User: A tryptophan on a strand of this SpoVG family protein lies against my 88-residue helical minibinder.

The target is: MQTTTQGDTLIVKISPNDAGNPPGKLADAELHFAEGPLSGLKMIGFAIWERRGGGGRNVTFPARQYSVNGERRSFALLRPIVDTNAQERVRDLILQAYAVHEAAL

The starting binder is: SPALEALVKKVLATNKSADEMFEEIKYLVAMYAGTKEEVKQAYRTVFRVIRKSKNPKAKAVKNMNVDEYRANGATEADIQDALNADDQ

Backbone model:
Amino acid sequence: MQTTTQGDTLIVKISPNDAGNPPGKLADAELHFAEGPLSGLKMIGFAIWERRGGGGRNVTFPARQYSVNGERRSFALLRPIVDTNAQERVRDLILQAYAVHEAAL
Amino acid sequence: SPALEALVKKVLATNKSADEMFEEIKYLVAMYAGTKEEVKQAYRTVFRVIRKSKNPKAKAVKNMNVDEYRANGATEADIQDALNADDQ
């Protein structure tokens, strides 16, 4: 339910895992695009997890699975082109939005 | 981590689809590994368990976990290390 602005052109929407299933999942997250050719669209399928042993939180990114030549494969929907740090910015934005959501409770 | 190994073994002992097993393992890695080094160790554990599994879906689960590890920034050297790792 909480919406927050991260990185000027993205809004992160947090949907808490009220059901508690699966255990360890804190929330689902969506990226809502505010500007540019993606304006008015969103990407769904991010999830926020509490790490076991109190080491903080982590984010899983959306992927699709399907068969390629009889082999099952998984394709991440949001991938770095070259710079592997690109995903870290998105991870940080989502975690920051969750921290804001948590503080408002 | 011994906890991660035990949980991955449990997933591979179920009658779930390969996609469901993959998703559960993905979530387990997210819960047990945050730093790049922790992720490396997690995938070494995951692939070791998969390699020893008799589940006929193990190959599909392996391939999807390779894809996930690569998508999260693992180099081909990292992937080969994890695929070939012993009990370390």
């Amino acid at each position: 339910m909480q919406t927050t602005t991260q990185g000027d052109t993205l809004i992160v929407k947090i949907s808490p895992n009220d059901a508690g299933n699966p255990p360890g999942k804190l929330a689902d997250a969506e990226l809502h695009f505010a500007e540019g050719p993606l304006s008015g669209l969103k990407m769904i399928g991010f999830a926020i997890w509490e790490r076991r042993g109190g080491g903080g939180r982590n984010v899983t990114f959306p992927a699709r699975q399907y068969s390629v030549n009889g082999e099952r494969r998984s394709f991440a929907l949001l991938r770095p082109i070259v710079d592997t740090n690109a995903q870290e910015r998105v991870r940080d934005l989502i975690l920051q939005a969750y921290a804001v959501h948590e503080a408002a409770l | 981590s011994p906890a991660l190994e035990a949980l991955v073994k449990k997933v591979l002992a179920t009658n779930k689809s390969a996609d469901e097993m993959f998703e559960e393992i993905k979530y387990l890695v997210a819960m047990y590994a945050g730093t790049k080094e922790e992720v490396k160790q997690a995938y070494r554990t995951v692939f070791r368990v998969i390699r020893k599994s008799k589940n006929p879906k193990a190959k599909a689960v392996k391939n999807m976990n390779v894809d996930e590890y690569r998508a999260n920034g693992a180099t081909e050297a990292d992937i080969q290390d994890a695929l070939n790792a012993d009990d370390q």

How are its mutants judged?

Model: Every effect comes from a structure prediction model's rating of the interface, so structures and outcomes alike are computed, not measured. Each mutant is compared with the parent, the best binder up to that point.

User: Binder Ala30, in helix 2, rests on that tryptophan, target Trp49, and its backbone hydrogen-bonds to target Asn58. What does Ala30Met do?

Model: It is predicted to be strongly deleterious. The binder no longer docks in a reliable position, perhaps because methionine needs more room than this close approach allows.

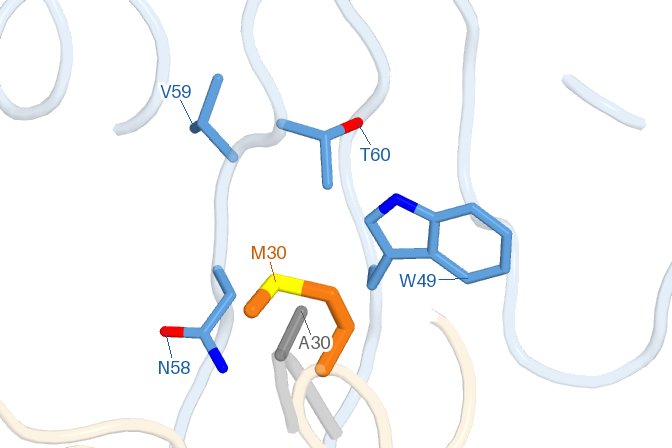
Ala30Met beside target Trp49 and Asn58, with the old side chain gray, the new one orange and target residues blue. Dashes in these pictures mark polar contacts in a single prediction; the text goes by what most predictions agree on, which may be fewer bonds.

User: Binder Arg70, in helix 4, sits near another positive charge, target Arg73. What about Arg70Asp?

Model: The mutant scores far below the parent. Its placement is uncertain, and the contacts don't explain why removing an apparent repulsion costs so much.

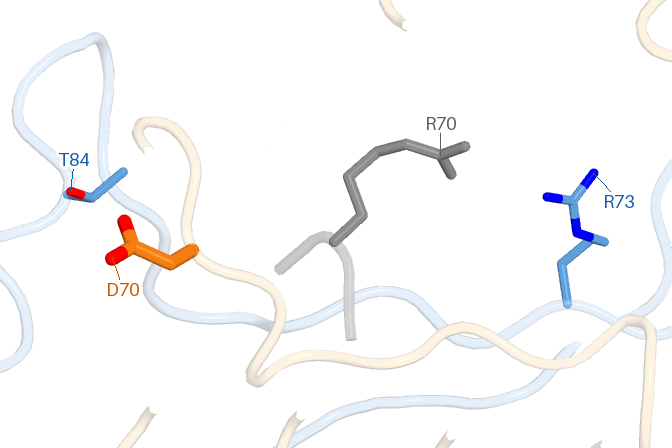
Arg70Asp laid onto the parent's pose, near target Arg73 and Thr84.

User: And Asn72Gln? This helix 4 asparagine grazes target Gln87 and Arg91.

Model: That is predicted to be beneficial, and the mutant becomes the parent. Glutamine lightly touches target Thr84 and Gln87. Its extra reach may suit this polar patch, though no firm new contact accounts for the gain.

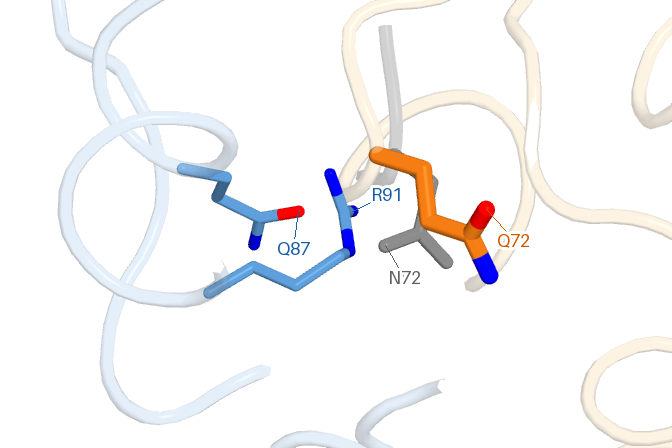
Asn72Gln with target Gln87 and Arg91.

User: Binder Lys36, in helix 3, only brushes target Thr84, Asn85 and Glu88. How does Lys36Asn fare?

Model: It is expected to reduce affinity sharply. No dependable binding mode emerges. Lost attraction to target Glu88 might contribute, but such faint contacts hardly explain the size of the effect.

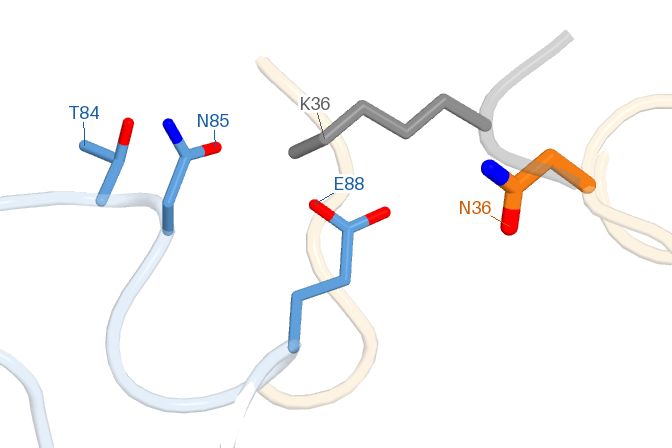
Lys36Asn near target Thr84, Asn85 and Glu88.

User: Take Asp19Thr, Glu23His and Asp67Tyr together. In helix 2, binder Asp19 forms a salt bridge with target Arg72 and lies against target Gln65, which binder Glu23 skims. In helix 4, Asp67 contacts target Arg73 and Ser74, with a salt bridge to the first and a hydrogen bond to the second's backbone.

Model: The combination scores far below the parent and cannot be placed with confidence. Removing acidic partners of the target's arginines is a plausible cause, but no single mutation can be blamed.

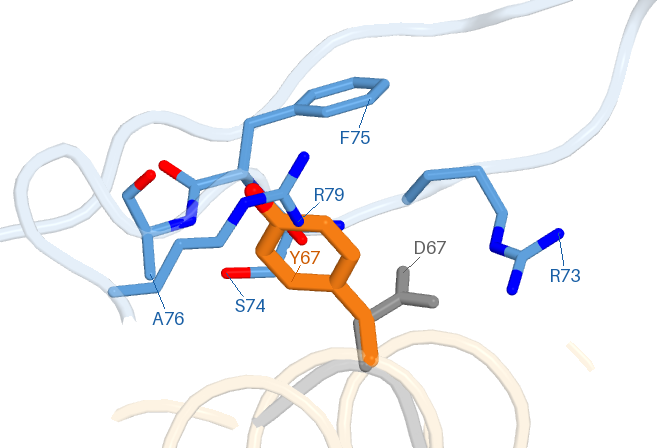
Asp67Tyr laid onto the parent's pose, near target Arg73, Ser74 and Arg79.

User: Binder Met64, in helix 4, nestles among target Gln65, Arg72, Arg73 and Ser74. What happens with Met64Asp?

Model: A large reduction in affinity is expected, and the docking becomes uncertain. Methionine probably covers the nonpolar parts of these side chains, which a short, charged aspartate cannot do, even with arginines nearby.

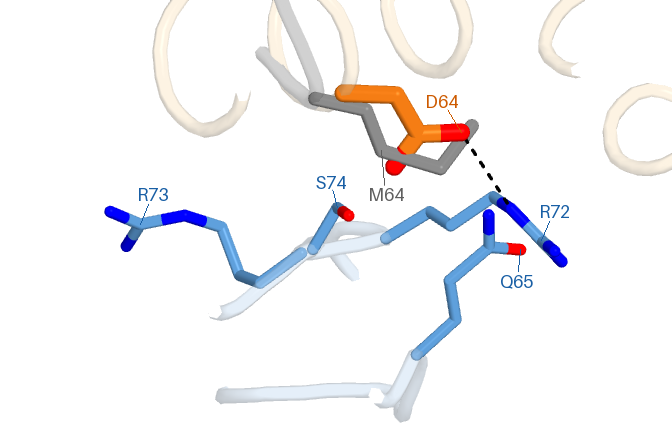
Met64Asp among target Gln65, Arg72, Arg73 and Ser74.

User: What about Asp19Asn alone, where the aspartate meets target Gln65 and Arg72?

Model: It is predicted to be strongly deleterious, leaving no convincing pose. Asparagine has nearly the same shape without the charge, which suggests that the salt bridge to target Arg72 matters.

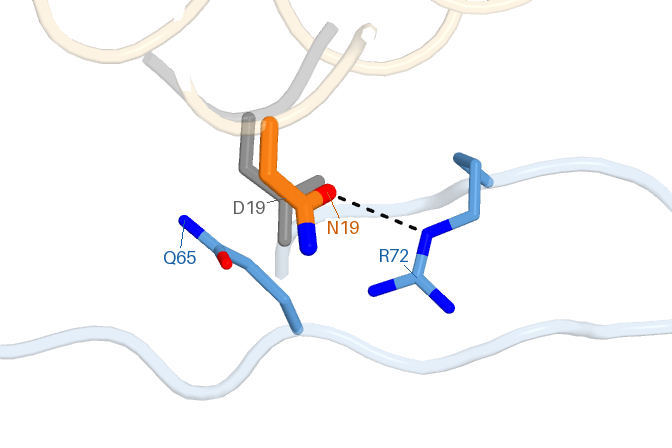
Asp19Asn beside target Gln65 and Arg72.

User: Binder Asn63, in helix 4, leans on target Arg73. How does Asn63Gly compare?

Model: It scores far below the parent. Glycine only grazes target Arg72, and binder Lys59 loses its salt bridge to target Glu71. Lost packing and a more flexible helix could both contribute.

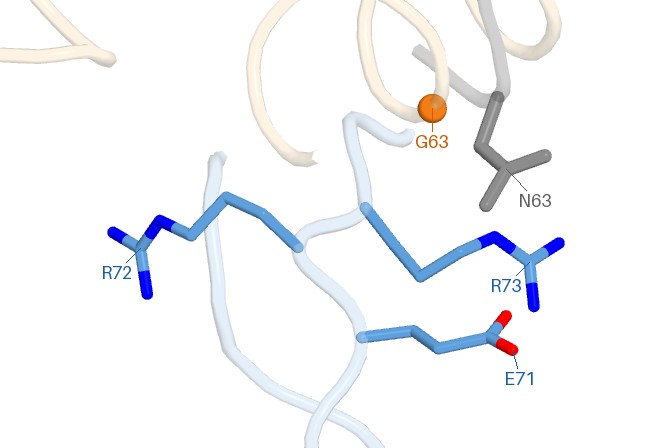
Asn63Gly with target Glu71, Arg72 and Arg73.

User: Binder Tyr27, in helix 2, lies against target Trp49. How does Tyr27Gly compare?

Model: It is expected to enhance affinity and is carried forward alongside Asn72Gln. Glycine hardly reaches the tryptophan, but binder Met31 gains contact with target Gly24. Removing the ring may let the helix settle more snugly.

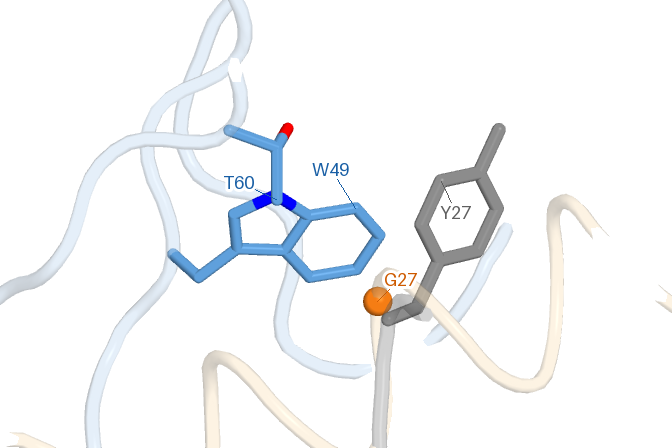
Tyr27Gly near target Trp49 and Thr60.

User: Consider Leu7Glu, Lys59Asp and Gly73His together. Binder Leu7, in helix 1, has no lasting target contact, Lys59, in helix 4, pairs with target Glu71, and Gly73, in a loop, brushes target Thr84.

Model: This mutant scores above the parent and replaces it. Binder Glu7 forms a salt bridge with target Arg52, while Asp59 has no steady partner. Binder His73 rests on target Pro80 and Thr84 and hydrogen-bonds to Gln87. The new contacts probably outweigh the lost salt bridge, but the mutations' separate contributions are unknown.

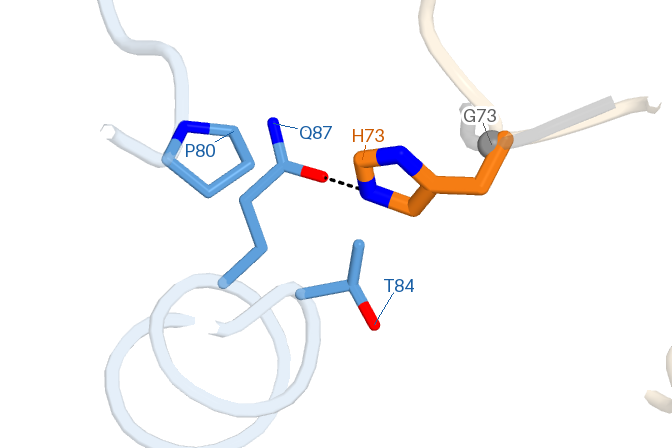
Gly73His with target Pro80, Thr84 and Gln87.

User: Binder Ala60, in helix 4, just reaches target Arg72. What does Ala60Leu do?

Model: It is predicted to be neutral, so the parent keeps alanine. Leucine packs against target Glu71 and Arg72, but extra contact with these flexible, charged residues apparently adds little.

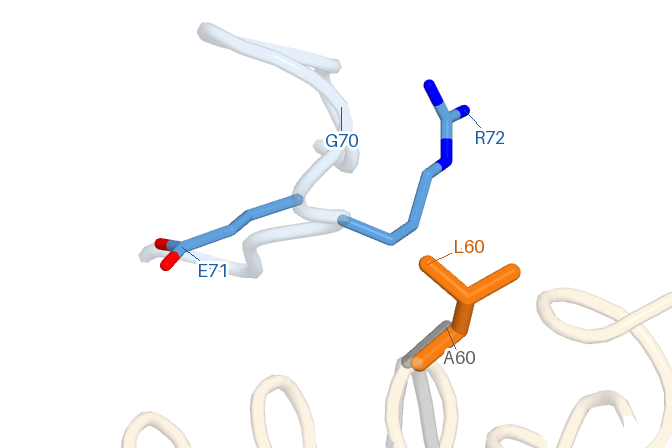
Ala60Leu beside target Glu71 and Arg72.

User: Binder Lys26, in helix 2, lies along target Thr60 and hydrogen-bonds to the backbone of target Phe61. And Lys26Leu?

Model: That is expected to reduce affinity. Leucine keeps the threonine contact but cannot make the hydrogen bond, and binder Glu23 loses one that it makes to target Gln65 in the parent. Lysine's polar tip therefore seems useful.

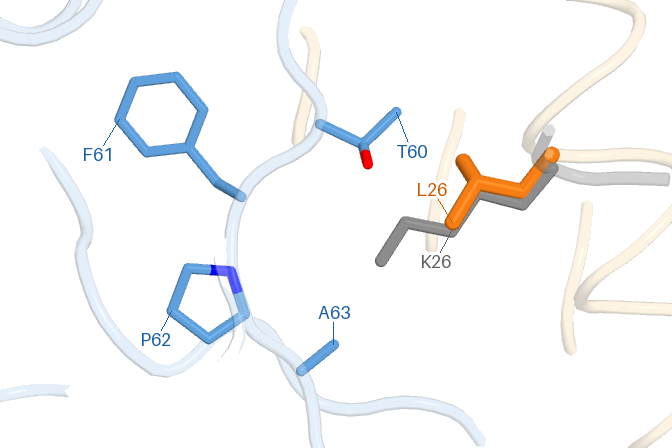
Lys26Leu near target Thr60 and Phe61.

User: Binder Met31, also in helix 2, touches target Gly24, Trp49 and Arg52, and shares a backbone-to-backbone hydrogen bond with that arginine. What about Met31Ala?

Model: The mutant scores far below the parent. The backbone bond survives and binder Tyr32 gains a hydrogen bond to target Arg52, but the methionine's packing is gone. Its long nonpolar side chain likely fills space that alanine leaves empty.

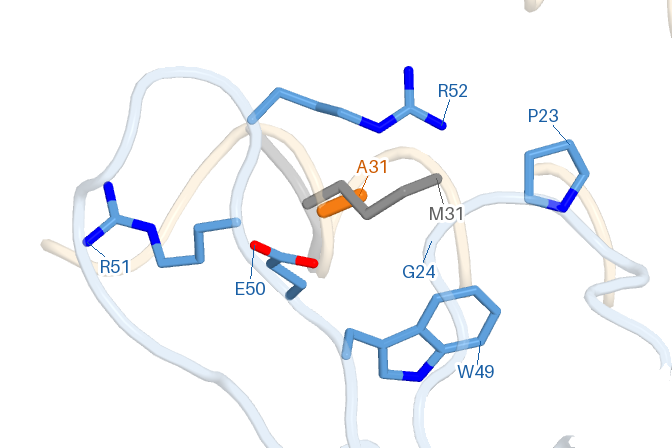
Met31Ala among target Gly24, Trp49 and Arg52.

User: What does Asp67Glu do, given the aspartate's packing, its salt bridge to target Arg73 and its bond to the backbone of target Ser74?

Model: It is predicted to be strongly deleterious. Glutamate keeps the salt bridge and touches the serine, but loses the hydrogen bond and the packing against the arginine. Binder Arg70 also no longer sits near target Arg73. The longer side chain probably puts the carboxylate out of register.

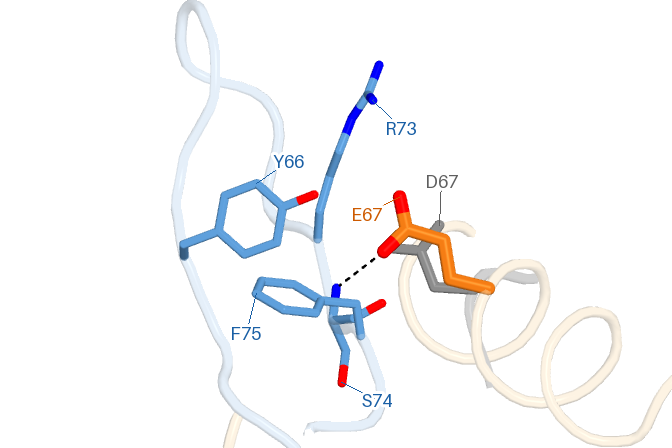
Asp67Glu beside target Arg73 and Ser74.

User: And Asp67Ser, starting from those same contacts?

Model: It too is expected to reduce affinity greatly. Serine keeps the packing against target Arg73 and the bond to target Ser74, but loses the salt bridge and its packing with Ser74. Binder Arg70 again parts from target Arg73. Together, these mutants suggest that position 67 needs both aspartate's charge and its length.

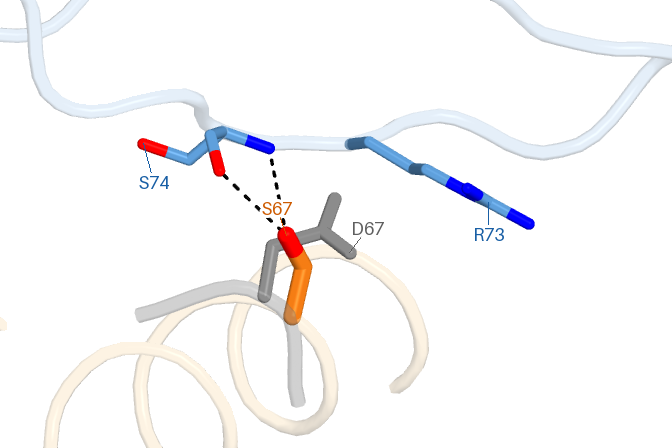
Asp67Ser with target Arg73 and Ser74.

User: How do Ala30Trp, Ala33His and His73Asn fare together? Binder Ala30 rests on target Trp49 and Asn58, and both it and loop residue Ala33 bond to Asn58 through their backbones. Binder His73 meets target Pro80, Thr84 and Gln87.

Model: The mutant scores far below the parent. The backbone bonds persist, but binder Trp30 contacts target Asn58 and Thr60, leaving Trp49, and binder Asn73 retains only target Thr84. Crowding at position 30 would agree with Ala30Met, though the other mutations may be responsible too.

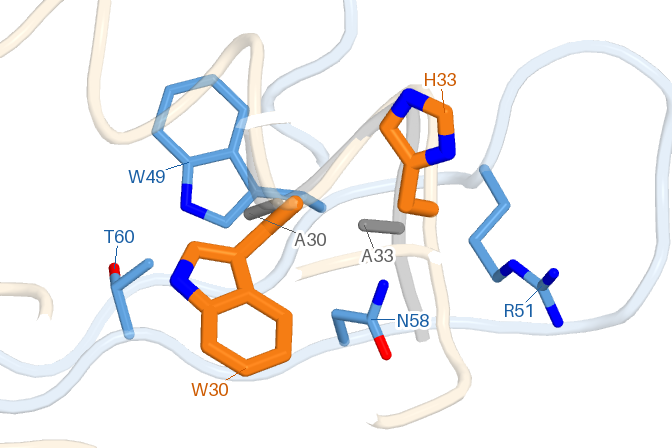
Ala30Trp and Ala33His near target Trp49, Asn58 and Thr60.

User: Binder Gly27 makes only glancing contact with target Trp49. What about Gly27Trp?

Model: It is predicted to be strongly deleterious, even though the new ring packs against target Pro22 and Trp49. Both tyrosine and tryptophan score below glycine here, so bulk may keep the helix from seating well.

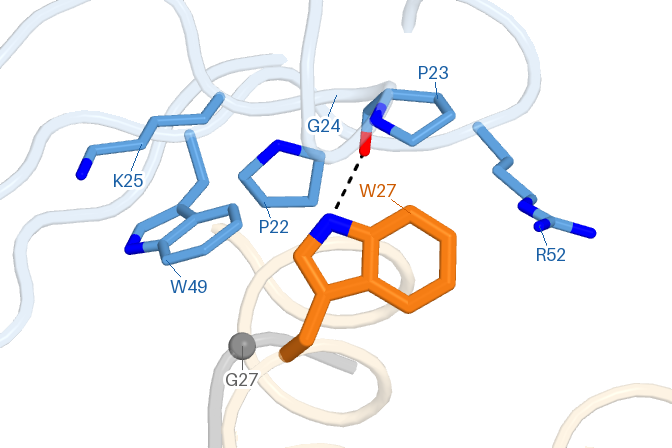
Gly27Trp beside target Pro22 and Trp49.

User: Which design is best overall?

Model: The one carrying Leu7Glu, Tyr27Gly, Lys59Asp, Asn72Gln and Gly73His. It scores far above the start, and its interface is predicted with confidence.

Its sequence is: SPALEAEVKKVLATNKSADEMFEEIKGLVAMYAGTKEEVKQAYRTVFRVIRKSKNPKADAVKNMNVDEYRAQHATEADIQDALNADDQ

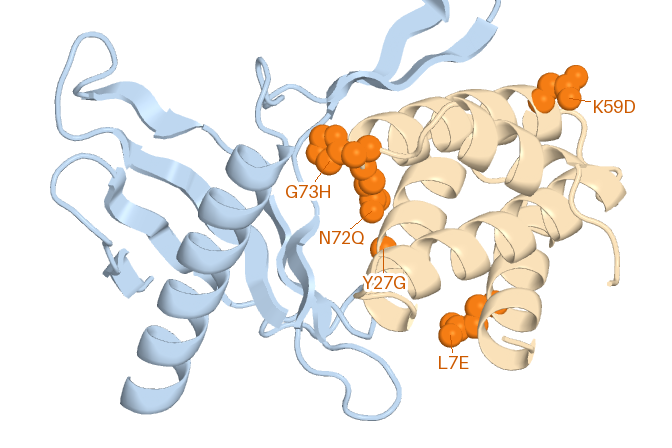
The final complex, with the target pale blue, the binder pale orange and side chains that differ from the start as orange spheres.

User: What does this target want from a binder?

Model: Around target Trp49, the predictions favor a close-fitting helix with small residues at binder positions 27 and 30, a long nonpolar Met31, and Lys26 reaching the backbone of target Phe61. Binder backbone bonds to target Arg52 and Asn58 accompany that fit.

Along target Gln65 and Arg72 to Ser74, they favor a negative charge at binder position 19, aspartate specifically at 67, and nonpolar packing from Met64. Binder Glu7 and His73 extend the modelled interface, though their benefit is seen only in combination with Asp59. Binder Phe22 against target Gln65 and Ser74, and binder Glu38 paired with target Arg51, are contacts left untested.

The predictions also favor binder Gln72 and keeping Lys36, Asn63 and Arg70, for reasons the contacts leave unclear. They argue against bulk at 27 or 30, trimming Met31, an acid at 64, and any loss of charge at 19 or 67.